The target is a Trigger factor C-terminal domain-containing protein from a marine sediment metagenome: MTLIVNGEKIEDSIIQQEAERLRPSYEQAFKDMDPKEREAQLLDWSRENVIERVLINQEAKKNDDPIPEAPRARPESSCESSAH

The starting binder is a nanobody (VHH): QVQLQESGGGLVQPGGSLRLSCIASGRTSGTKEYGWFRQVPGKERTFVSGIMTSGGSIYYVNSVKGRFTISRDRAKNTVYLQMNSLKPEDTAVYYCAASESPDFEIYWGQGTQVTVSS

The two are predicted to dock like this:
């Protein structure tokens, strides 16, 4: 099932990237778990982190949009990657 | 920050049951998983069970599956560990844990002793 946050599709690769960021700390804490269950819990945490990050980013964009810089000439903006 | 207080430990015979409680207070909004770890003297703390605050997914270490049940009463900010069919190998100090996003930082209670002995 595809993860969608307020209409924004989240690629599985983003979830996996977050999982790899967390993995060193996670596997230390949960080294006695069955590896299959440990992976499932890590992915749960990764999804939660990504969802939270996406929601924060979406909220920040509401405050920044839609202020046109110039009439009808606004180039494709990279501001959607900005968190502030 | 989140503050945790355990209770419910004690001395019990093999095959017996105990229910641990953990009351969470203070700033709890950052907690993404509540759980239980245990520590045997001279060893590091090891995971027992956890419950995610969003979605409610539940996890156990294999050695306790079918015997222990984690649950949460959101209204009371309390996490429980029902421990059935207790074995001498379950003897440990049990710690309530609250894990926070995004970097998986764990906050600990003071621990409650569980002793399973005939």
């Amino acid at each position: 099932m595809t993860l969608i946050v307020n209409g924004e599709k989240i690629e599985d690769s983003i979830i996996q990237q977050e999982a790899e960021r967390l993995r060193p700390s996670y596997e230390q804490a949960f080294k006695d778990m069955d590896p299959k269950e440990r992976e499932a819990q890590l992915l749960d945490w990764s999804r939660e982190n990504v969802i939270e990050r996406v929601l924060i980013n979406q909220e920040a964009k509401k405050n920044d949009d839609p202020i046109p810089e110039a009439p009808r000439a606004r180039p494709e903006s990279s501001c959607e990657s900005s968190a502030h | 920050q989140v503050q945790l207080q355990e209770s419910g430990g004690g001395l019990v015979q093999p095959g017996g049951s105990l229910r641990l409680s953990c009351i969470a207070s203070g700033r709890t909004s950052g907690t993404k998983e509540y759980g239980w770890f245990r520590q045997v003297p001279g060893k590091e703390r090891t995971f027992v069970s956890g419950i995610m605050t969003s979605g409610g997914s539940i996890y156990y270490v294999n050695s306790v599956k079918g015997r222990f049940t984690i649950s949460r009463d959101r209204a009371k900010n309390t996490v429980y560990l029902q421990m059935n069919s207790l074995k001498p190998e379950d003897t440990a100090v049990y710690y309530c844990a609250a894990s926070e996003s995004p970097d998986f930082e764990i906050y600990w209670g003071q621990g409650t002793q569980v002793t399973v002995s005939s």

The site is mostly helical. On the target, Tyr26, Phe30 and Trp45 offer aromatic surfaces, while Asp44, Glu48 and Glu52 form an acidic stripe along one helix. The nanobody meets them with its CDR loops, and its framework reaches the target loop around Phe30. Numbering is sequential along each chain and follows no antibody scheme.

All structures and binding effects here are computed predictions, not laboratory measurements. Each mutant is built on and compared with the template, the best design so far. Replacements are always in the binder.

## Positions 55 and 100

What happens on changing glycine 55 to asparagine and glutamate 100 to lysine? Predicted affinity increases, and this mutant becomes the template. In CDR2, Gly55 has no lasting contact, whereas the Asn55 amide hydrogen-bonds to the target's Asp44 and Glu48. In CDR3, residue 100 only grazes target Trp45 either way, though a positive charge may suit an acidic site. The new bonds point to Asn55, but neither replacement is tested alone.

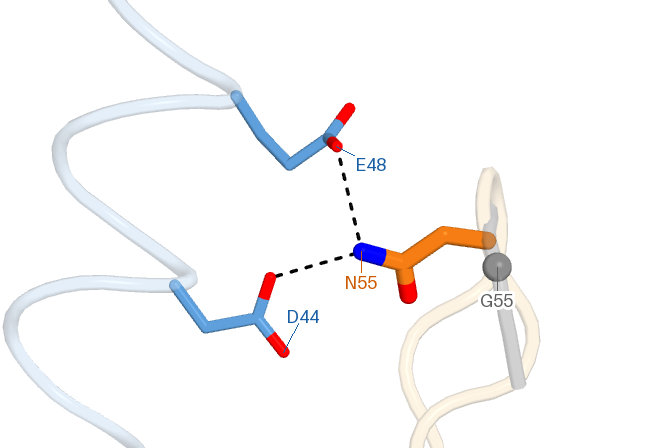
Glycine 55 to asparagine, with the old residue in gray, the new side chain in orange, and target Asp44 and Glu48 in blue. The close-ups each come from a single predicted structure, whose polar contacts are dashed; only those that persist from model to model count as bonds in the text.

## Tryptophan at 104

How does phenylalanine 104 to tryptophan fare? The mutant is predicted to bind more weakly. Phe104 in CDR3 nestles against the target's Ser25, Tyr26, Ala29, Phe30 and Trp45. Tryptophan keeps the aromatic partners but loses Ser25 and Ala29, suggesting that its larger ring system fits this patch less closely.

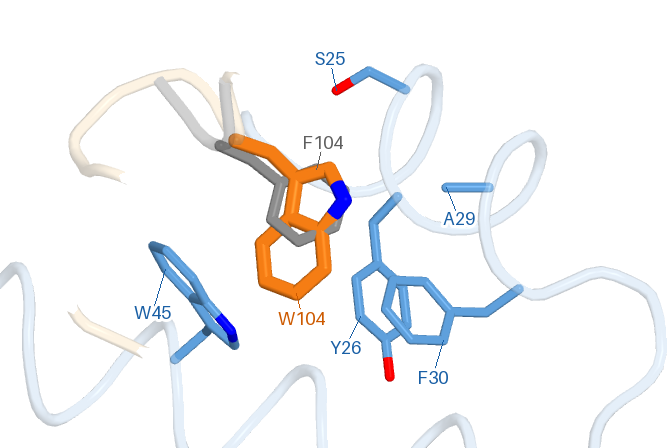
Phenylalanine 104 to tryptophan beside target Ser25, Tyr26, Ala29, Phe30 and Trp45, with the old binder overlaid on the new pose.

## Arginine at 104

What about phenylalanine 104 to arginine? Predicted affinity decreases. Arginine retains none of the ring's packing and finds no stable partner, while the binder's Phe37 also loses touch with target Phe30. A flexible, charged side chain is probably a poor match for this largely nonpolar patch.

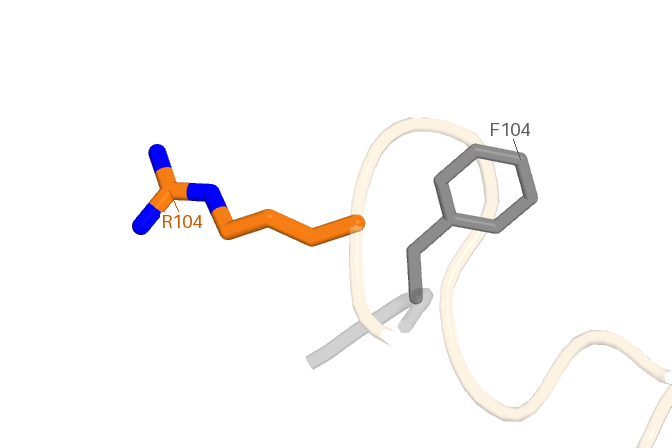
Phenylalanine 104 to arginine, with the old binder overlaid on the new pose.

## Valine at 99

What does serine 99 to valine do in CDR3? It lowers predicted affinity. Both side chains rest against target Trp45, and the binder's Ser101 now touches that ring too. Elsewhere, a hydrogen bond between binder Glu44 and target Gln28 disappears, but the local contacts do not explain the result.

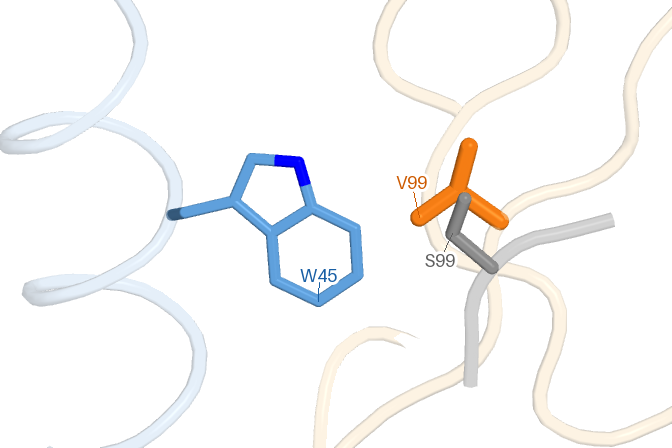
Serine 99 to valine beside target Trp45.

## Tyrosine at 104

How does the interface respond to phenylalanine 104 to tyrosine? Weaker binding is predicted. Tyrosine adds only a hydroxyl, yet the nanobody shifts, residue 104 leaves the target's aromatic patch, and binder Glu44 loses its salt bridge to target Lys31. The patch may have no room or bonding partner for a polar tip on the ring.

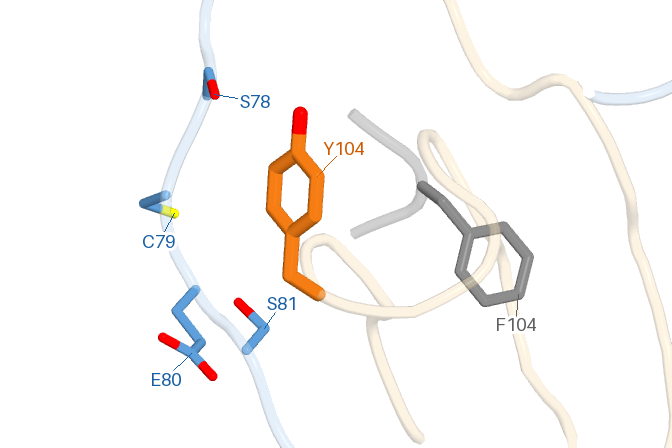
Phenylalanine 104 to tyrosine with target Ser78, Cys79, Glu80 and Ser81, the old binder overlaid on the new pose.

## Positions 52 and 104

What comes of pairing methionine 52 to isoleucine with phenylalanine 104 to tyrosine? Predicted affinity decreases sharply. In the template, Met52 of CDR2 lies against target Asp44 and Trp45, and Phe104 also touches Trp45. The mutant cannot be placed reliably on the target, so its contacts are unknown. Since Tyr104 alone costs less, the shorter, branched isoleucine probably adds to the loss, at least in this combination.

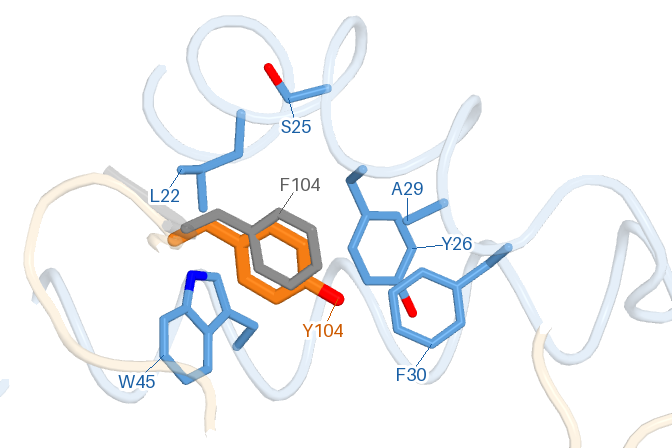
Phenylalanine 104 to tyrosine with target Leu22, Ser25, Tyr26, Ala29, Phe30 and Trp45.

## Isoleucine at 100

Where does lysine 100 to isoleucine lead? This mutant is predicted to bind more weakly. Either residue only brushes target Trp45, so direct contact explains little. However, binder Asn55 loses its hydrogen bond to target Glu48, and binder Ser101 switches from target Glu52 to Asn49. Lysine's charge may help from a distance near the acidic stripe.

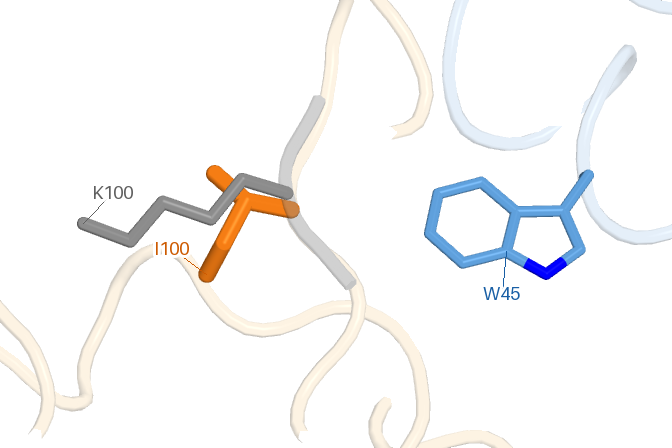
Lysine 100 to isoleucine beside target Trp45.

## Positions 55 and 106

What follows from asparagine 55 to proline together with isoleucine 106 to serine? A large decrease in predicted affinity. Proline cannot donate Asn55's hydrogen bonds to target Asp44 and Glu48, and the binder's neighboring Ser54 loses its own bond to Glu48. In CDR3, Ser106 gives up a faint contact with target Ala29. Disruption of CDR2 seems the likelier cause, although the two effects are not separated.

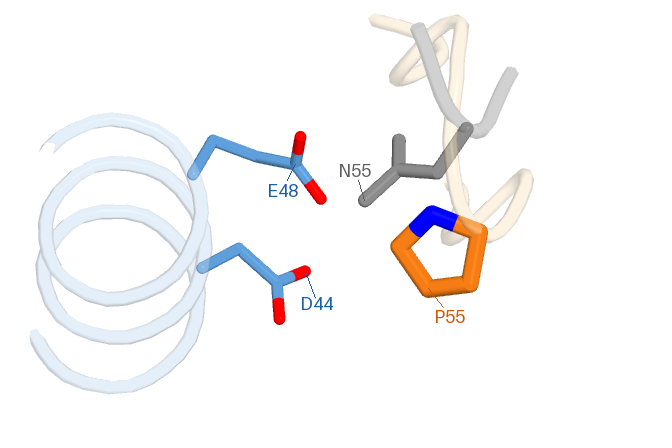
Asparagine 55 to proline beside target Asp44 and Glu48.

## Positions 104 and 106

How do phenylalanine 104 to leucine and isoleucine 106 to proline behave together? Predicted affinity falls. Leu104 does not hold the target's aromatic patch, and Pro106 loses the light touch on target Ala29. Hydrophobicity alone may be insufficient at 104, but proline could also reshape CDR3, so the blame cannot be assigned.

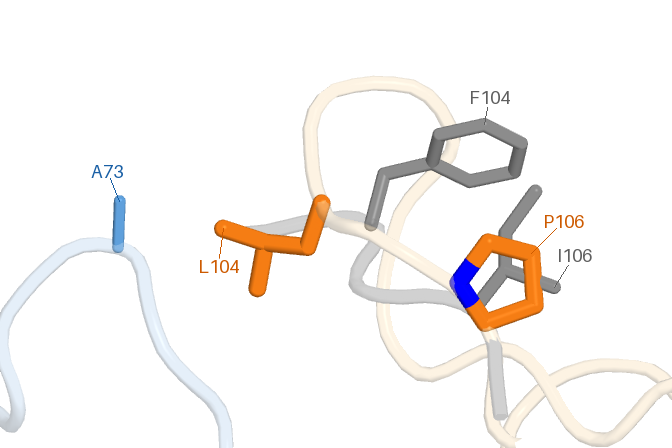
Phenylalanine 104 to leucine and isoleucine 106 to proline with target Ala73, the old binder overlaid on the new pose.

## Arginine at 54

What is the effect of serine 54 to arginine? The mutant is predicted to bind more tightly, and Arg54 joins Asn55 and Lys100 in the template. Serine at this CDR2 position hydrogen-bonds to target Glu48. Arginine lies against the same residue and forms a salt bridge with it. The longer reach and opposite charge plausibly outweigh a lost contact between binder Phe104 and target Ser25.

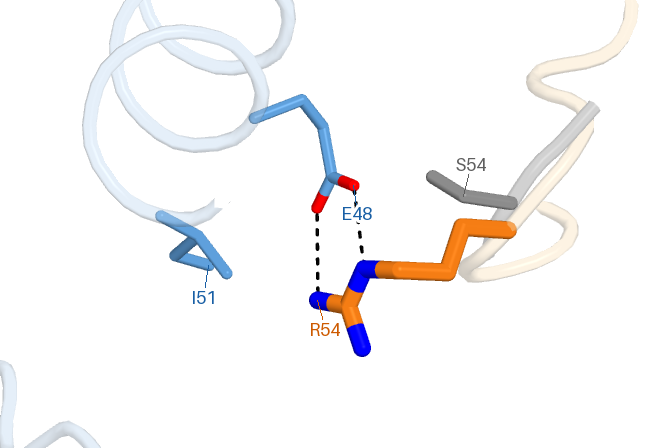
Serine 54 to arginine beside target Glu48 and Ile51.

## Histidine at 59

What does tyrosine 59 to histidine bring? Predicted affinity drops steeply. Tyr59 in CDR2 covers target Ala40, Gln41 and Asp44 and hydrogen-bonds to Asp44. Histidine touches only target Met33 and Gln41, and binder Asn55 loses its bonds to target Asp44 and Glu48. The smaller ring seems unable to reach Asp44, which may loosen the rest of the loop.

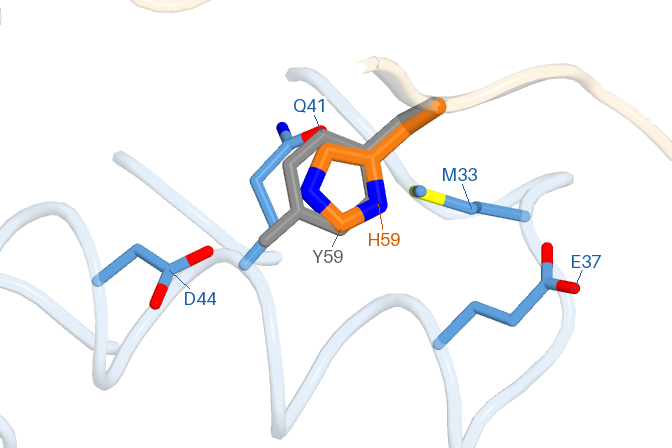
Tyrosine 59 to histidine with target Met33, Glu37, Gln41 and Asp44, the old binder overlaid on the new pose.

## Leucine at 33

How does glutamate 33 to leucine play out in CDR1? The mutant is predicted to bind much more weakly. Glu33 both rests against target Trp45 and hydrogen-bonds to it, while leucine keeps only the packing. This suggests a preference for a polar or acidic group here, although the missing bond may not account for so large an effect.

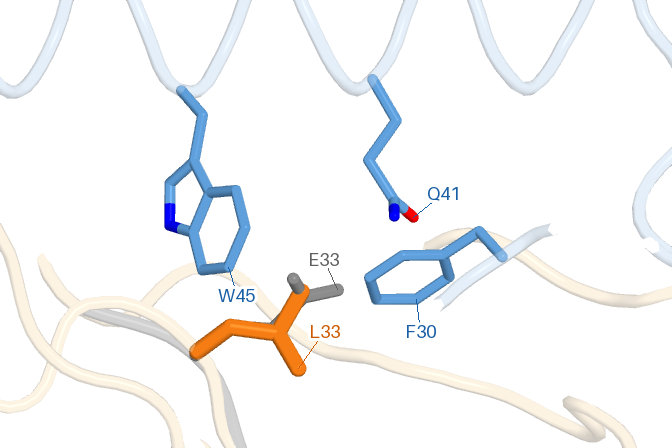
Glutamate 33 to leucine with target Phe30, Gln41 and Trp45.

## Phenylalanine at 59

And tyrosine 59 to phenylalanine? Predicted affinity decreases. The ring still covers target Ala40, Gln41 and Asp44 and adds Met33, but without a hydroxyl it cannot hydrogen-bond to Asp44. The loss is milder than with histidine, implying that both the six-membered ring and its hydroxyl contribute.

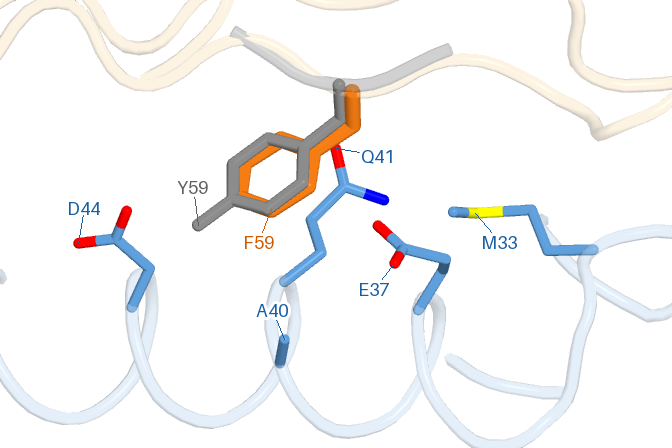
Tyrosine 59 to phenylalanine with target Met33, Glu37, Ala40, Gln41 and Asp44.

## Leucine at 55

What happens with asparagine 55 to leucine? Far weaker binding is predicted. Leucine is similar in size and still touches target Asp44 and Glu48, but it offers a nonpolar surface in place of hydrogen bonds. Covering carboxylates without giving them a partner is probably costly, which also fits the result for the mutant containing Pro55.

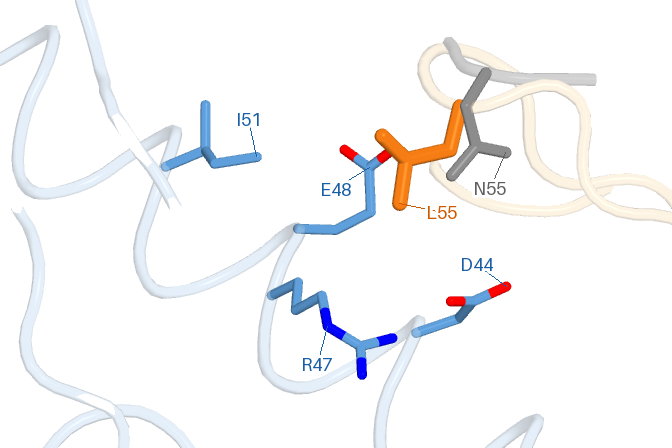
Asparagine 55 to leucine with target Asp44, Arg47, Glu48 and Ile51.

## Valine at 101

How does the design take serine 101 to valine? Its predicted affinity decreases. Ser101 in CDR3 hydrogen-bonds to target Glu52, whereas valine leans on target Trp45 and Asn49. Nearby, the backbone of binder Pro102 loses its bond to target Arg21, and binder Phe104 parts from target Ala29. The new packing apparently does not repay these losses.

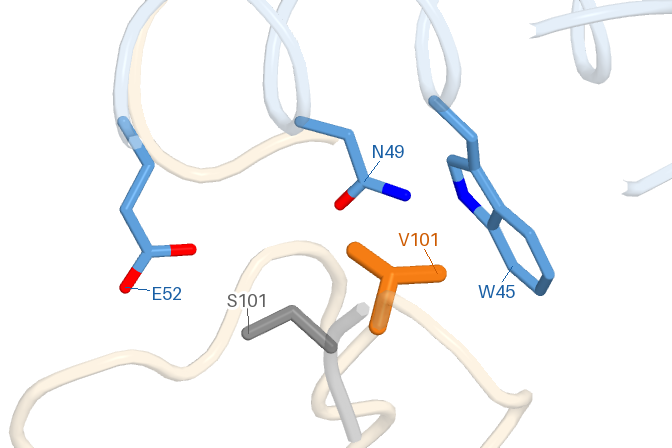
Serine 101 to valine with target Trp45, Asn49 and Glu52.

## Positions 54 and 104

What results from arginine 54 to glycine combined with phenylalanine 104 to tyrosine? The mutant is predicted to bind more weakly. Glycine gives up the salt bridge and scarcely reaches target Glu48, while Tyr104 again leaves the aromatic patch as the nanobody shifts. Earlier mutants suggest that both replacements could hurt, but their shares are unknown.

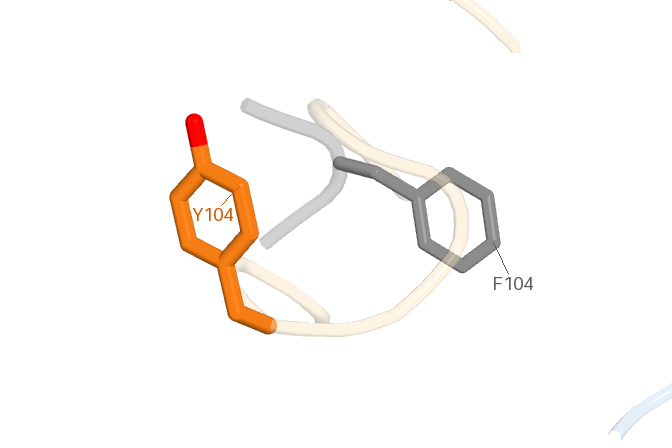
Phenylalanine 104 to tyrosine, with the old binder overlaid on the new pose.

## Leucine at 32

What does lysine 32 to leucine do in CDR1? Predicted affinity increases, making this mutant the template. Lys32 touches target Trp45 and Glu48 and forms a salt bridge with Glu52. Leucine loses the bridge but keeps the packing and extends it to target Asn49, so a close nonpolar fit may matter more here than charge. Target Trp45 also changes hydrogen-bond partner, from binder Glu33 to binder Ser99, and Glu33 now touches target Gln41. Glu33's bond to Trp45 therefore seems dispensable in this setting.

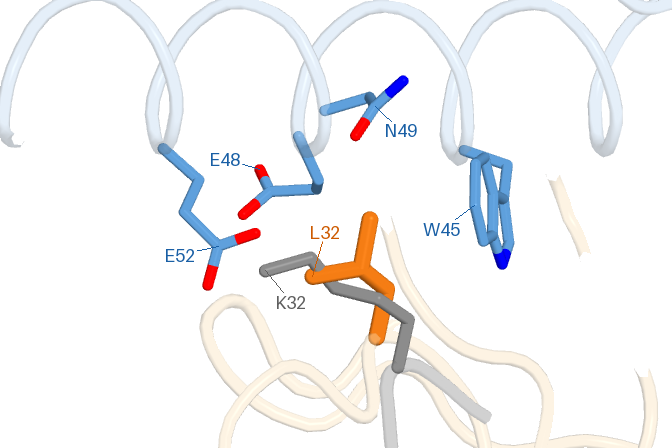
Lysine 32 to leucine with target Trp45, Glu48, Asn49 and Glu52.

## What the predictions favor

The best design carries lysine 32 to leucine, serine 54 to arginine, glycine 55 to asparagine and glutamate 100 to lysine. It is predicted to bind far more tightly than the starting nanobody, with a confidently modelled interface.

Its sequence is: QVQLQESGGGLVQPGGSLRLSCIASGRTSGTLEYGWFRQVPGKERTFVSGIMTRNGSIYYVNSVKGRFTISRDRAKNTVYLQMNSLKPEDTAVYYCAASKSPDFEIYWGQGTQVTVSS

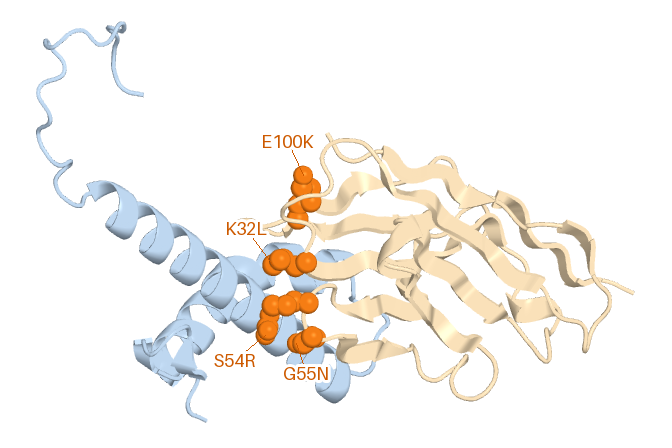
The whole final complex, with the target in pale blue, the binder in pale orange and side chains that differ from the start as orange spheres.

Along the target's acidic stripe, the predictions favor hydrogen-bond donors and a well-placed positive charge. The binder supplies Arg54 for Glu48, Asn55 for Asp44 and Glu48, Tyr59 for Asp44, and Ser101 for Glu52. They also prefer lysine to isoleucine at binder position 100, despite little direct contact.

At the target's aromatic patch, they favor the plain ring of binder Phe104 over larger, hydroxylated or charged alternatives. Around target Trp45 they favor a mixture of binder side chains: nonpolar Leu32 and probably Met52, alongside polar Glu33 and small Ser99. The framework contacts from Phe37, Glu44, Thr46, Phe47 and Lys65 are present in the best design, but their preferences are untested.

The predictions argue against shrinking Tyr59 or removing its hydroxyl, and against making binder positions 33, 55, 99 or 101 nonpolar. Mutants with new loop prolines also fare poorly, though each carries a second replacement. Among the positions tried, exchanging a polar side chain for a hydrophobic one raises predicted affinity only at 32.